# Tuning a nanobody against a surface-adhesin protein E-like domain

The target is a surface-adhesin protein E-like domain-containing protein from Betaproteobacteria, and the binder is a 124-residue nanobody. Every structure and binding effect here is computed, and none is measured.

Target sequence: MLGIAVCLLAAPGWANGPWEVVLETPAEVVAVDRSSLRRDTHRVSFRERRSLRGGQLDAYSQRPLREVLVKRVIDCRTRRIATLSNAVFSNDDALVEHRAVHLSDAVWKSVRQDDPVFRQVCGGS

Starting nanobody: QVKLEESGGGSVQTGGSLRLTCAASGRTSSPYQFGWFRQAPGKEREFVSGISRSGGNTGYADSVKGRFTISRDNAKNTVDLQMNSLKPEDTAIYYCAASPWDSYVFIEVLWQYWGQGTQVTVSS

Predicted complex (target, then binder):
Amino acid sequence: MLGIAVCLLAAPGWANGPWEVVLETPAEVVAVDRSSLRRDTHRVSFRERRSLRGGQLDAYSQRPLREVLVKRVIDCRTRRIATLSNAVFSNDDALVEHRAVHLSDAVWKSVRQDDPVFRQVCGGS
Amino acid sequence: QVKLEESGGGSVQTGGSLRLTCAASGRTSSPYQFGWFRQAPGKEREFVSGISRSGGNTGYADSVKGRFTISRDNAKNTVDLQMNSLKPEDTAIYYCAASPWDSYVFIEVLWQYWGQGTQVTVSS
């Protein structure tokens, strides 16, 4: 009856389990899958989910997009990040894009020290 | 691997035109998909336009359709954004981005290479 449900928007089903929200904006909610963290010295791989709040369309089909799942790796020592795979889903749960690369082919870029994903993955010590 | 440098930014009156160029250097033996994104002060970065590796497919944000045209020159490894009928709302830093895959989903996290940006200011 009261507006509590409007203020407490949860992801569908059981998606709130291991996902930790690190950023909320009008365009998206960014979360890190806590159970996916794999540490190898200074490198941490993990899954990231971006829940899209609307307006983004698949350019080919014009389907509204719901979420992007990515697997990323951060080198916490050098503050560099790479995306290893992505999967993009429409509002009707169709998989509209899926890509993956081997780590040896991954493209690394700098990530800011204040980046919320970097802080969540590397900042715990 | 790939370095992107934007040029052509500047100040222009409402209704004016600018042409942005993004030059790619480094490992450019294969064609890349290119995109233009922009970020106005206090706003999130948003997609403007994209062009496939072959150049056969282009995409535009609704706010720029009919006013902006993306094109590429694979021999020079450049991509251009012709911006006509500019409005104050087009004021932003414009970024070139590149990806080794054709993607029909123009979401920022899916793009691997980014330029440093060039300022476009449209005055009334």

Residues are numbered sequentially along each chain, with no antibody numbering scheme. The starting design sits on the target mainly through CDR3, its third binding loop. The binder's Y104 and F106 meet a target loop around A59 and Y60. The binder's V105, I107, V109 and L110 lie over a patch that includes target R50, L52, L65, N86 and V88. On one flank, binder residues 101 to 103 reach target E97, R99 and V101. On the other, the binder's Q112 and Y113 rest against target V107.

Each candidate makes one mutation to the current lead, the best design so far, and is compared with it.

## Candidate 1: W to V at position 101

The binder's W101, in CDR3, lies against target R99 and V101. The swap to valine is predicted to be affinity-neutral, so the starting design remains the lead.

The smaller side chain still touches target R99 but no longer reaches target V101. A hydrogen bond to R99 from the backbone of binder D102 gives way to one from binder S99, and binder L110 picks up target V68. Either these changes balance out or the large ring contributes little.

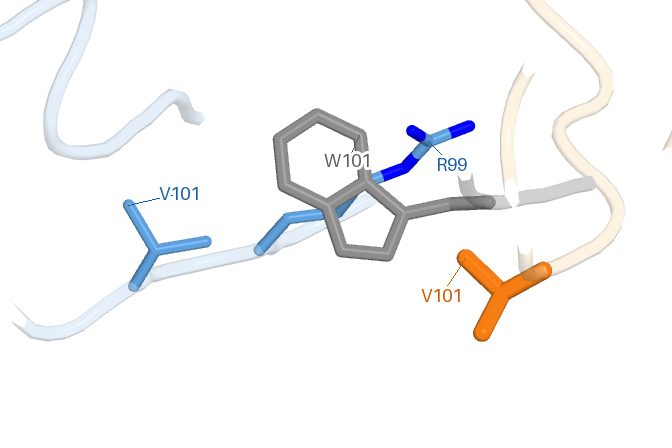
W to V at position 101 beside target R99 and V101, with the old side chain in gray, the new one in orange and target residues in blue. Dashes in these pictures mark polar contacts in a single prediction; only those that persist from model to model count as bonds in the text.

## Candidate 2: Q to D at position 112

Near the end of CDR3, the binder's Q112 touches target V107. In the model, the aspartate variant may well bind more tightly than the starting design, and it becomes the current lead.

D112 keeps the same contact, while the backbone of its neighbor W111 gains a hydrogen bond to target K109. A short, negative side chain may help settle this stretch near the positive lysine, although no direct salt bridge appears.

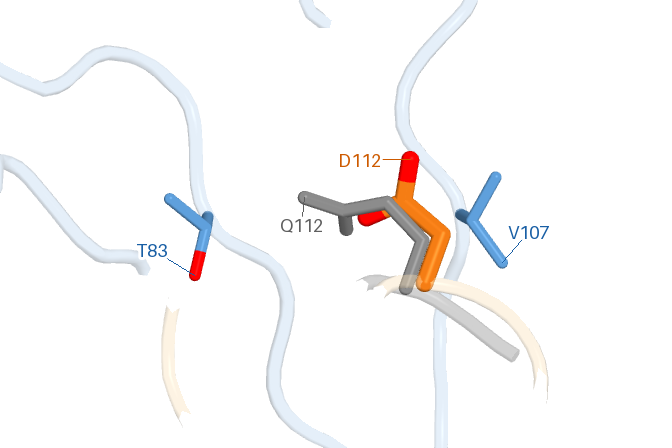
Q to D at position 112, shown with target T83 and V107.

## Candidate 3: N to V at position 57

The binder's N57 belongs to CDR2 and touches target Y60. With valine here, predicted binding moves upward, and the mutation is carried forward.

V57 has no consistent contact with the target in this structure. Elsewhere, binder V105 gains target D58 and binder V109 loses target V70. The contacts do not explain the improvement.

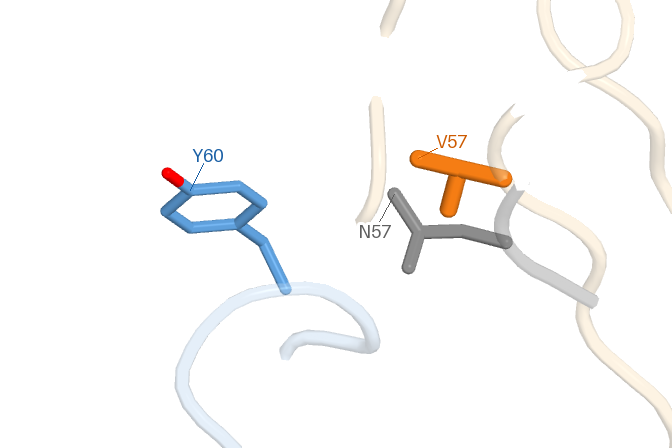
N to V at position 57, shown with target Y60.

## Candidate 4: Y to F at position 104

The binder's Y104, in CDR3, leans on target Y60, and its backbone hydrogen-bonds to the backbone of target A59. Phenylalanine brings no real change in computed binding, so the current lead stays.

F104 preserves both interactions. It differs from tyrosine only in lacking a hydroxyl, which suggests that this group does little here.

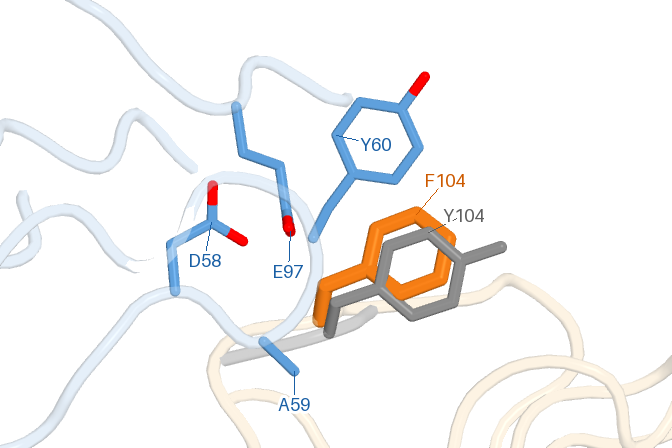
Y to F at position 104, shown with target D58, A59, Y60 and E97.

## Candidate 5: Y to H at position 104

The binder's Y104, with its ring against target Y60 and its backbone paired with target A59, now becomes histidine. This is predicted to strengthen the interaction greatly, and the candidate takes the lead.

H104 keeps both contacts, nestles against target D58 and hydrogen-bonds to it, and adds a backbone hydrogen bond with target E97. Binder V105 gives up D58, but binder V57 now meets target A59 and Y60, and the framework residue E44 reaches target L23. Histidine's compact ring carries nitrogens that can donate hydrogen bonds, so it probably suits this acidic corner better than either six-membered ring.

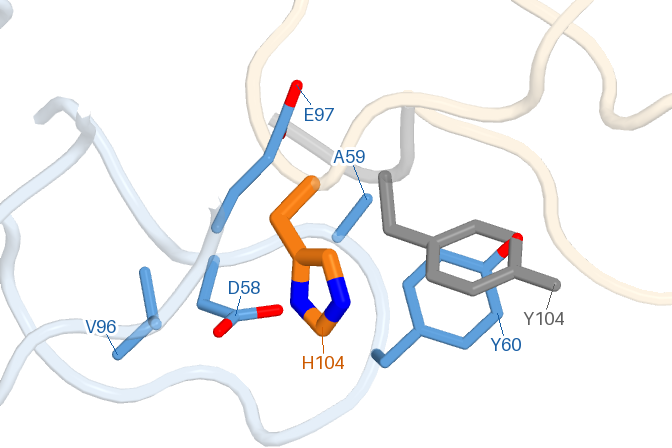
Y to H at position 104, shown with target D58, A59, Y60, V96 and E97.

## Candidate 6: D to I at position 112

The binder's D112 sits against the hydrophobic target residue V107. Carrying isoleucine instead, the nanobody is expected to be a much weaker binder, and the aspartate stays.

I112 still touches V107. Binder E44 loses target T25, while the backbone of binder D102 bonds to target R99. Pairing one hydrophobic side chain with another looks sensible, but the result suggests that the aspartate's charge or polarity matters more than that contact.

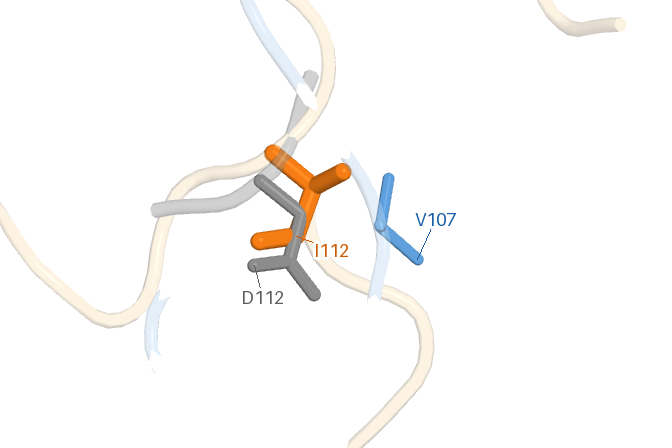
D to I at position 112, shown with target V107.

## Candidate 7: V to I at position 57

In the current lead, the binder's V57 rests on target A59 and Y60. The model marks isoleucine as affinity-enhancing, and this becomes the new lead.

I57 touches the same residues. Binder L110 gains target V68, while binder V109 loses a backbone hydrogen bond with target T83. Isoleucine is branched like valine and one carbon larger, so it may fill the space against the target loop more snugly.

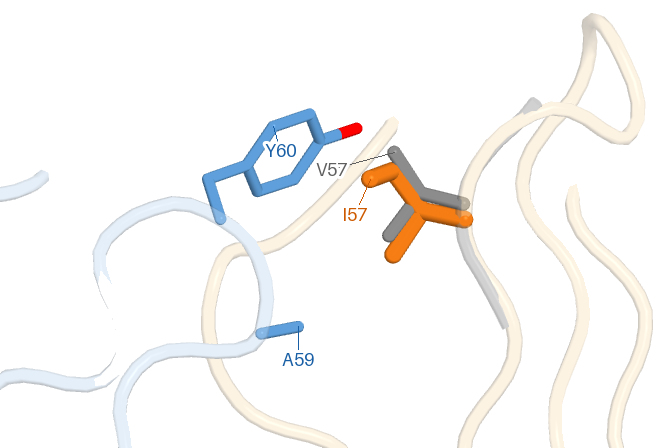
V to I at position 57, shown with target A59 and Y60.

## Candidate 8: L to Y at position 110

The binder's L110, in CDR3, fits against target V68 and N86. The tyrosine variant is predicted to bind far less tightly than the current lead and is set aside.

Y110 hydrogen-bonds to target N86 and E97 and touches target R99, but it leaves V68. Binder S103 also loses its hydrogen bond to E97, and binder F106 comes away from target A59. The longer side chain appears to win its polar contacts at the expense of hydrophobic fit and the rest of the loop. New hydrogen bonds need to be weighed against what they displace.

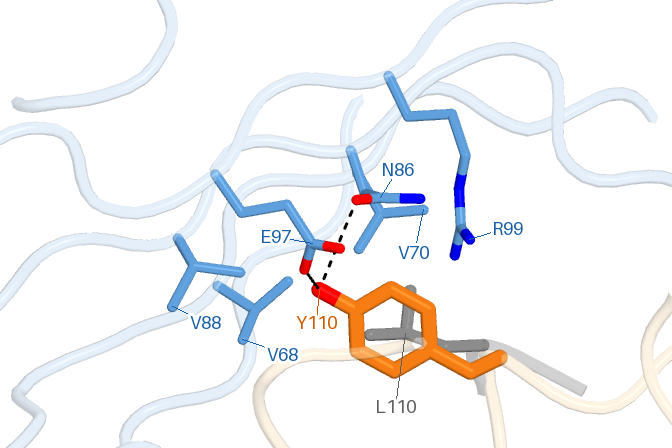
L to Y at position 110, shown with target V68, V70, N86, V88, E97 and R99.

## Candidate 9: I to R at position 107

Midway along CDR3, the binder's I107 is tucked against target L52 and V68. With arginine in its place, modelled binding drops sharply, so the current lead holds.

R107 forms a salt bridge with target E28 and still touches L52, but the V68 contact is gone. Charged groups are costly to pull out of water, and the salt bridge probably cannot make up for removing isoleucine from this hydrophobic patch.

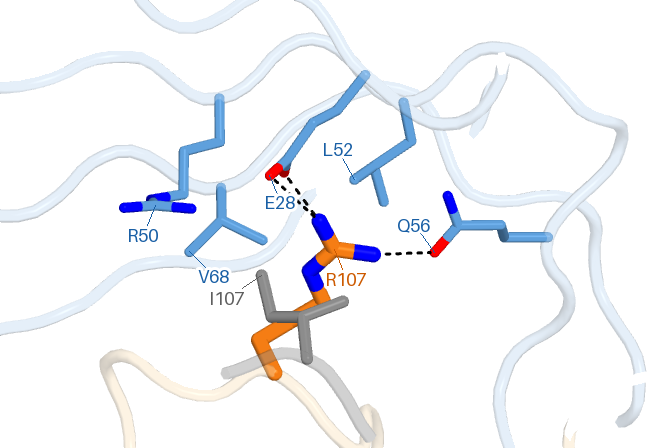
I to R at position 107, shown with target E28, R50, L52, Q56 and V68.

## Candidate 10: D to H at position 112

This mutation replaces the binder's D112, next to target V107, with histidine. The prediction is a much worse binder, and it is not kept.

H112 maintains the V107 contact. Farther away, the binder gains contacts with target E97, R99 and V101, but its H104 loses the backbone hydrogen bond with E97 and its L110 loses target V68. Histidine is polar, so polarity alone seems insufficient here. Its bulk or its lack of negative charge could be responsible.

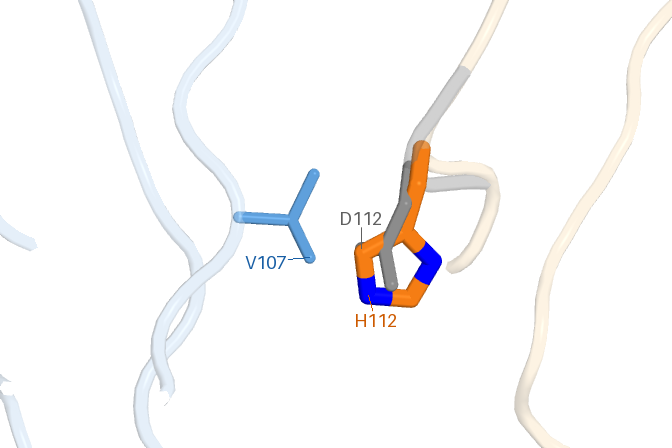
D to H at position 112, shown with target V107.

## Candidate 11: H to Y at position 104

The binder's H104 touches target D58, Y60 and E97, hydrogen-bonds to D58, and makes backbone hydrogen bonds with target A59 and E97. Restoring the original tyrosine is predicted to weaken the interaction greatly, so histidine stays.

Y104 keeps A59 and Y60 but engages neither acidic residue. Binder V105 returns to target D58, and binder L110 loses target V68. This mirrors candidate 5 and supports the idea that histidine's value lies in its polar contacts.

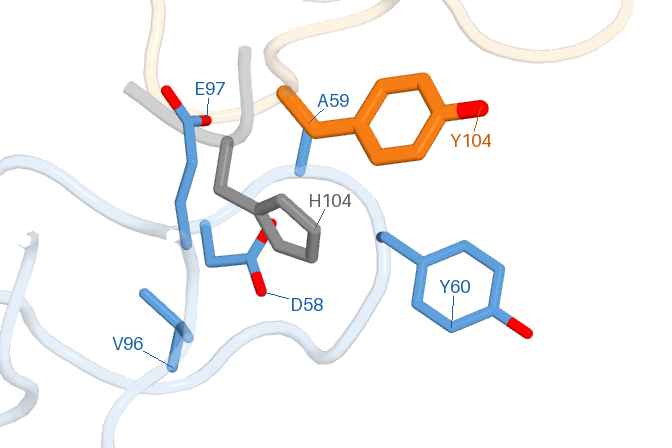
H to Y at position 104, shown with target D58, A59, Y60, V96 and E97.

## Candidate 12: D to T at position 112

Here the binder's D112, alongside target V107, becomes threonine. The model expects this nanobody to be a far weaker binder than the current lead, which is retained.

T112 also touches V107, and the only other change is a new contact between binder H104 and target V96. Those contacts do not account for the drop. Threonine is small and polar, however, so negative charge is the likeliest feature separating aspartate from glutamine, isoleucine, histidine and threonine.

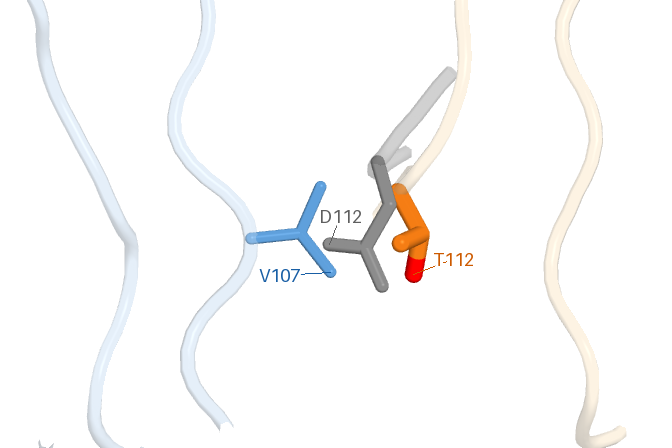
D to T at position 112, shown with target V107.

## Candidate 13: I to Y at position 57

The binder's I57 sits against target A59 and Y60. Tyrosine is computed to be affinity-reducing, and isoleucine remains in the lead.

Y57 touches the same residues, so the contacts offer no explanation. With valine favored over asparagine, and isoleucine over both valine and tyrosine, the position seems to prefer a medium-sized aliphatic side chain.

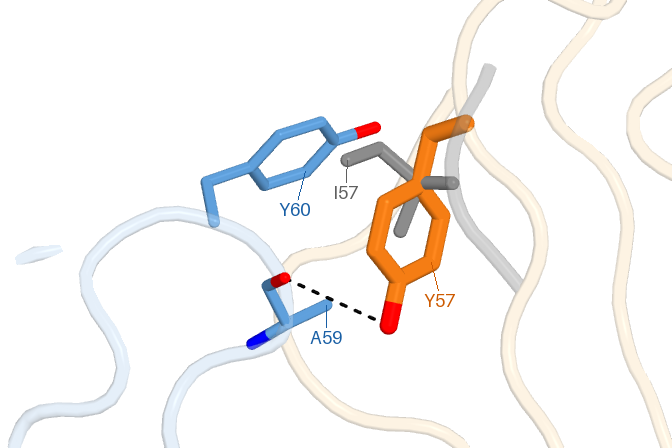
I to Y at position 57, shown with target A59 and Y60.

## Candidate 14: W to Y at position 101

In the current lead, the binder's W101 lies against target R99. The tyrosine variant is predicted to bind about as tightly, so the lead is unchanged.

Y101 keeps that contact, and binder H104 gains a hydrogen bond to the backbone of target V96 without evident benefit. Tryptophan, valine and tyrosine all reach R99, which suggests a position tolerant of different sizes and shapes.

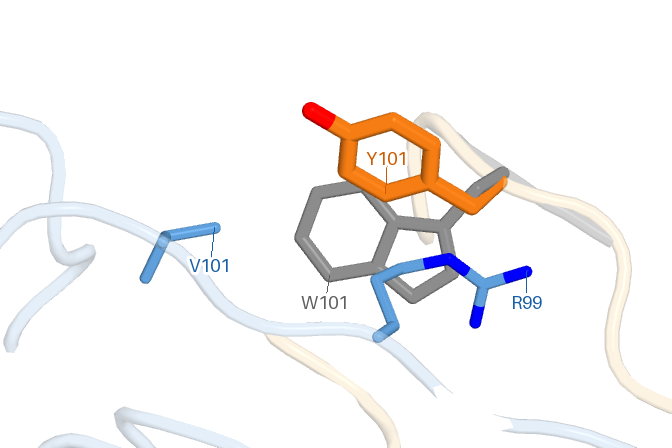
W to Y at position 101, shown with target R99 and V101.

## Candidate 15: Y to I at position 113

At the end of CDR3, the binder's Y113 rests against target V107. Isoleucine sends predicted binding steeply downward and is not carried forward.

I113 still touches V107, but contacts shift along the loop. Binder I107 trades target L52 for L65, binder V109 loses target V70, and binder H104 loses its backbone hydrogen bond with target E97. New contacts with target R99 and V101 apparently do not compensate. The tyrosine may help hold CDR3 in position.

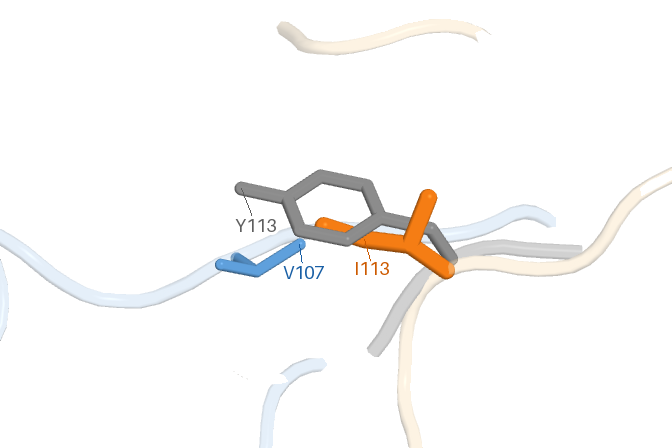
Y to I at position 113, shown with target V107.

## The final design

The best design is candidate 7. It carries Q to D at position 112, Y to H at position 104, and N to I at position 57, reached by way of valine. It is predicted to bind far better than the starting nanobody, and its interface is modelled with confidence.

Final sequence: QVKLEESGGGSVQTGGSLRLTCAASGRTSSPYQFGWFRQAPGKEREFVSGISRSGGITGYADSVKGRFTISRDNAKNTVDLQMNSLKPEDTAIYYCAASPWDSHVFIEVLWDYWGQGTQVTVSS

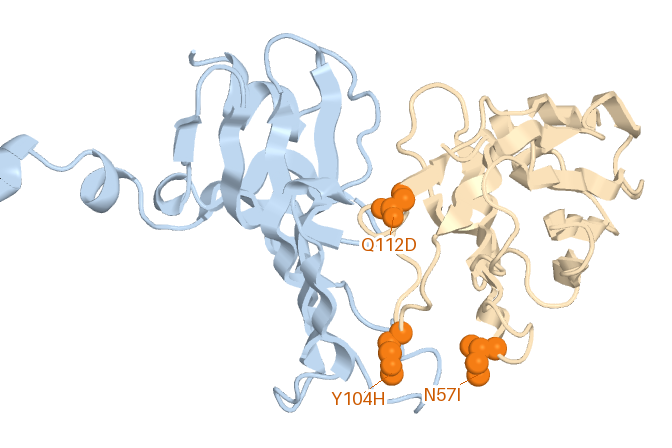
The whole final complex, with the target in pale blue, the binder in pale orange and the side chains that differ from the start as orange spheres.

## What this target wants from a binder

The predictions favor a CDR3 that combines a hydrophobic center with well-placed polar groups. At the center, binder I107 and L110 cover target L52, V68 and N86, and both do best as they are, with aliphatic side chains. Binder V105, F106 and V109 extend that surface, though none was varied.

Around the target's D58 to Y60 loop, the model favors histidine at binder position 104, where it engages target D58 and E97, and isoleucine at binder position 57, against target A59 and Y60. Near target V107, it favors aspartate at binder position 112, probably for its charge, and tyrosine at 113. Binder position 101 accepts tryptophan, tyrosine or valine with little predicted difference.

The predictions argue against tyrosine or phenylalanine at binder position 104, a bulky ring at 57, an uncharged residue at 112 and isoleucine at 113. They also disfavor giving up the hydrophobic fit at 107 or 110 in exchange for a salt bridge or extra hydrogen bonds.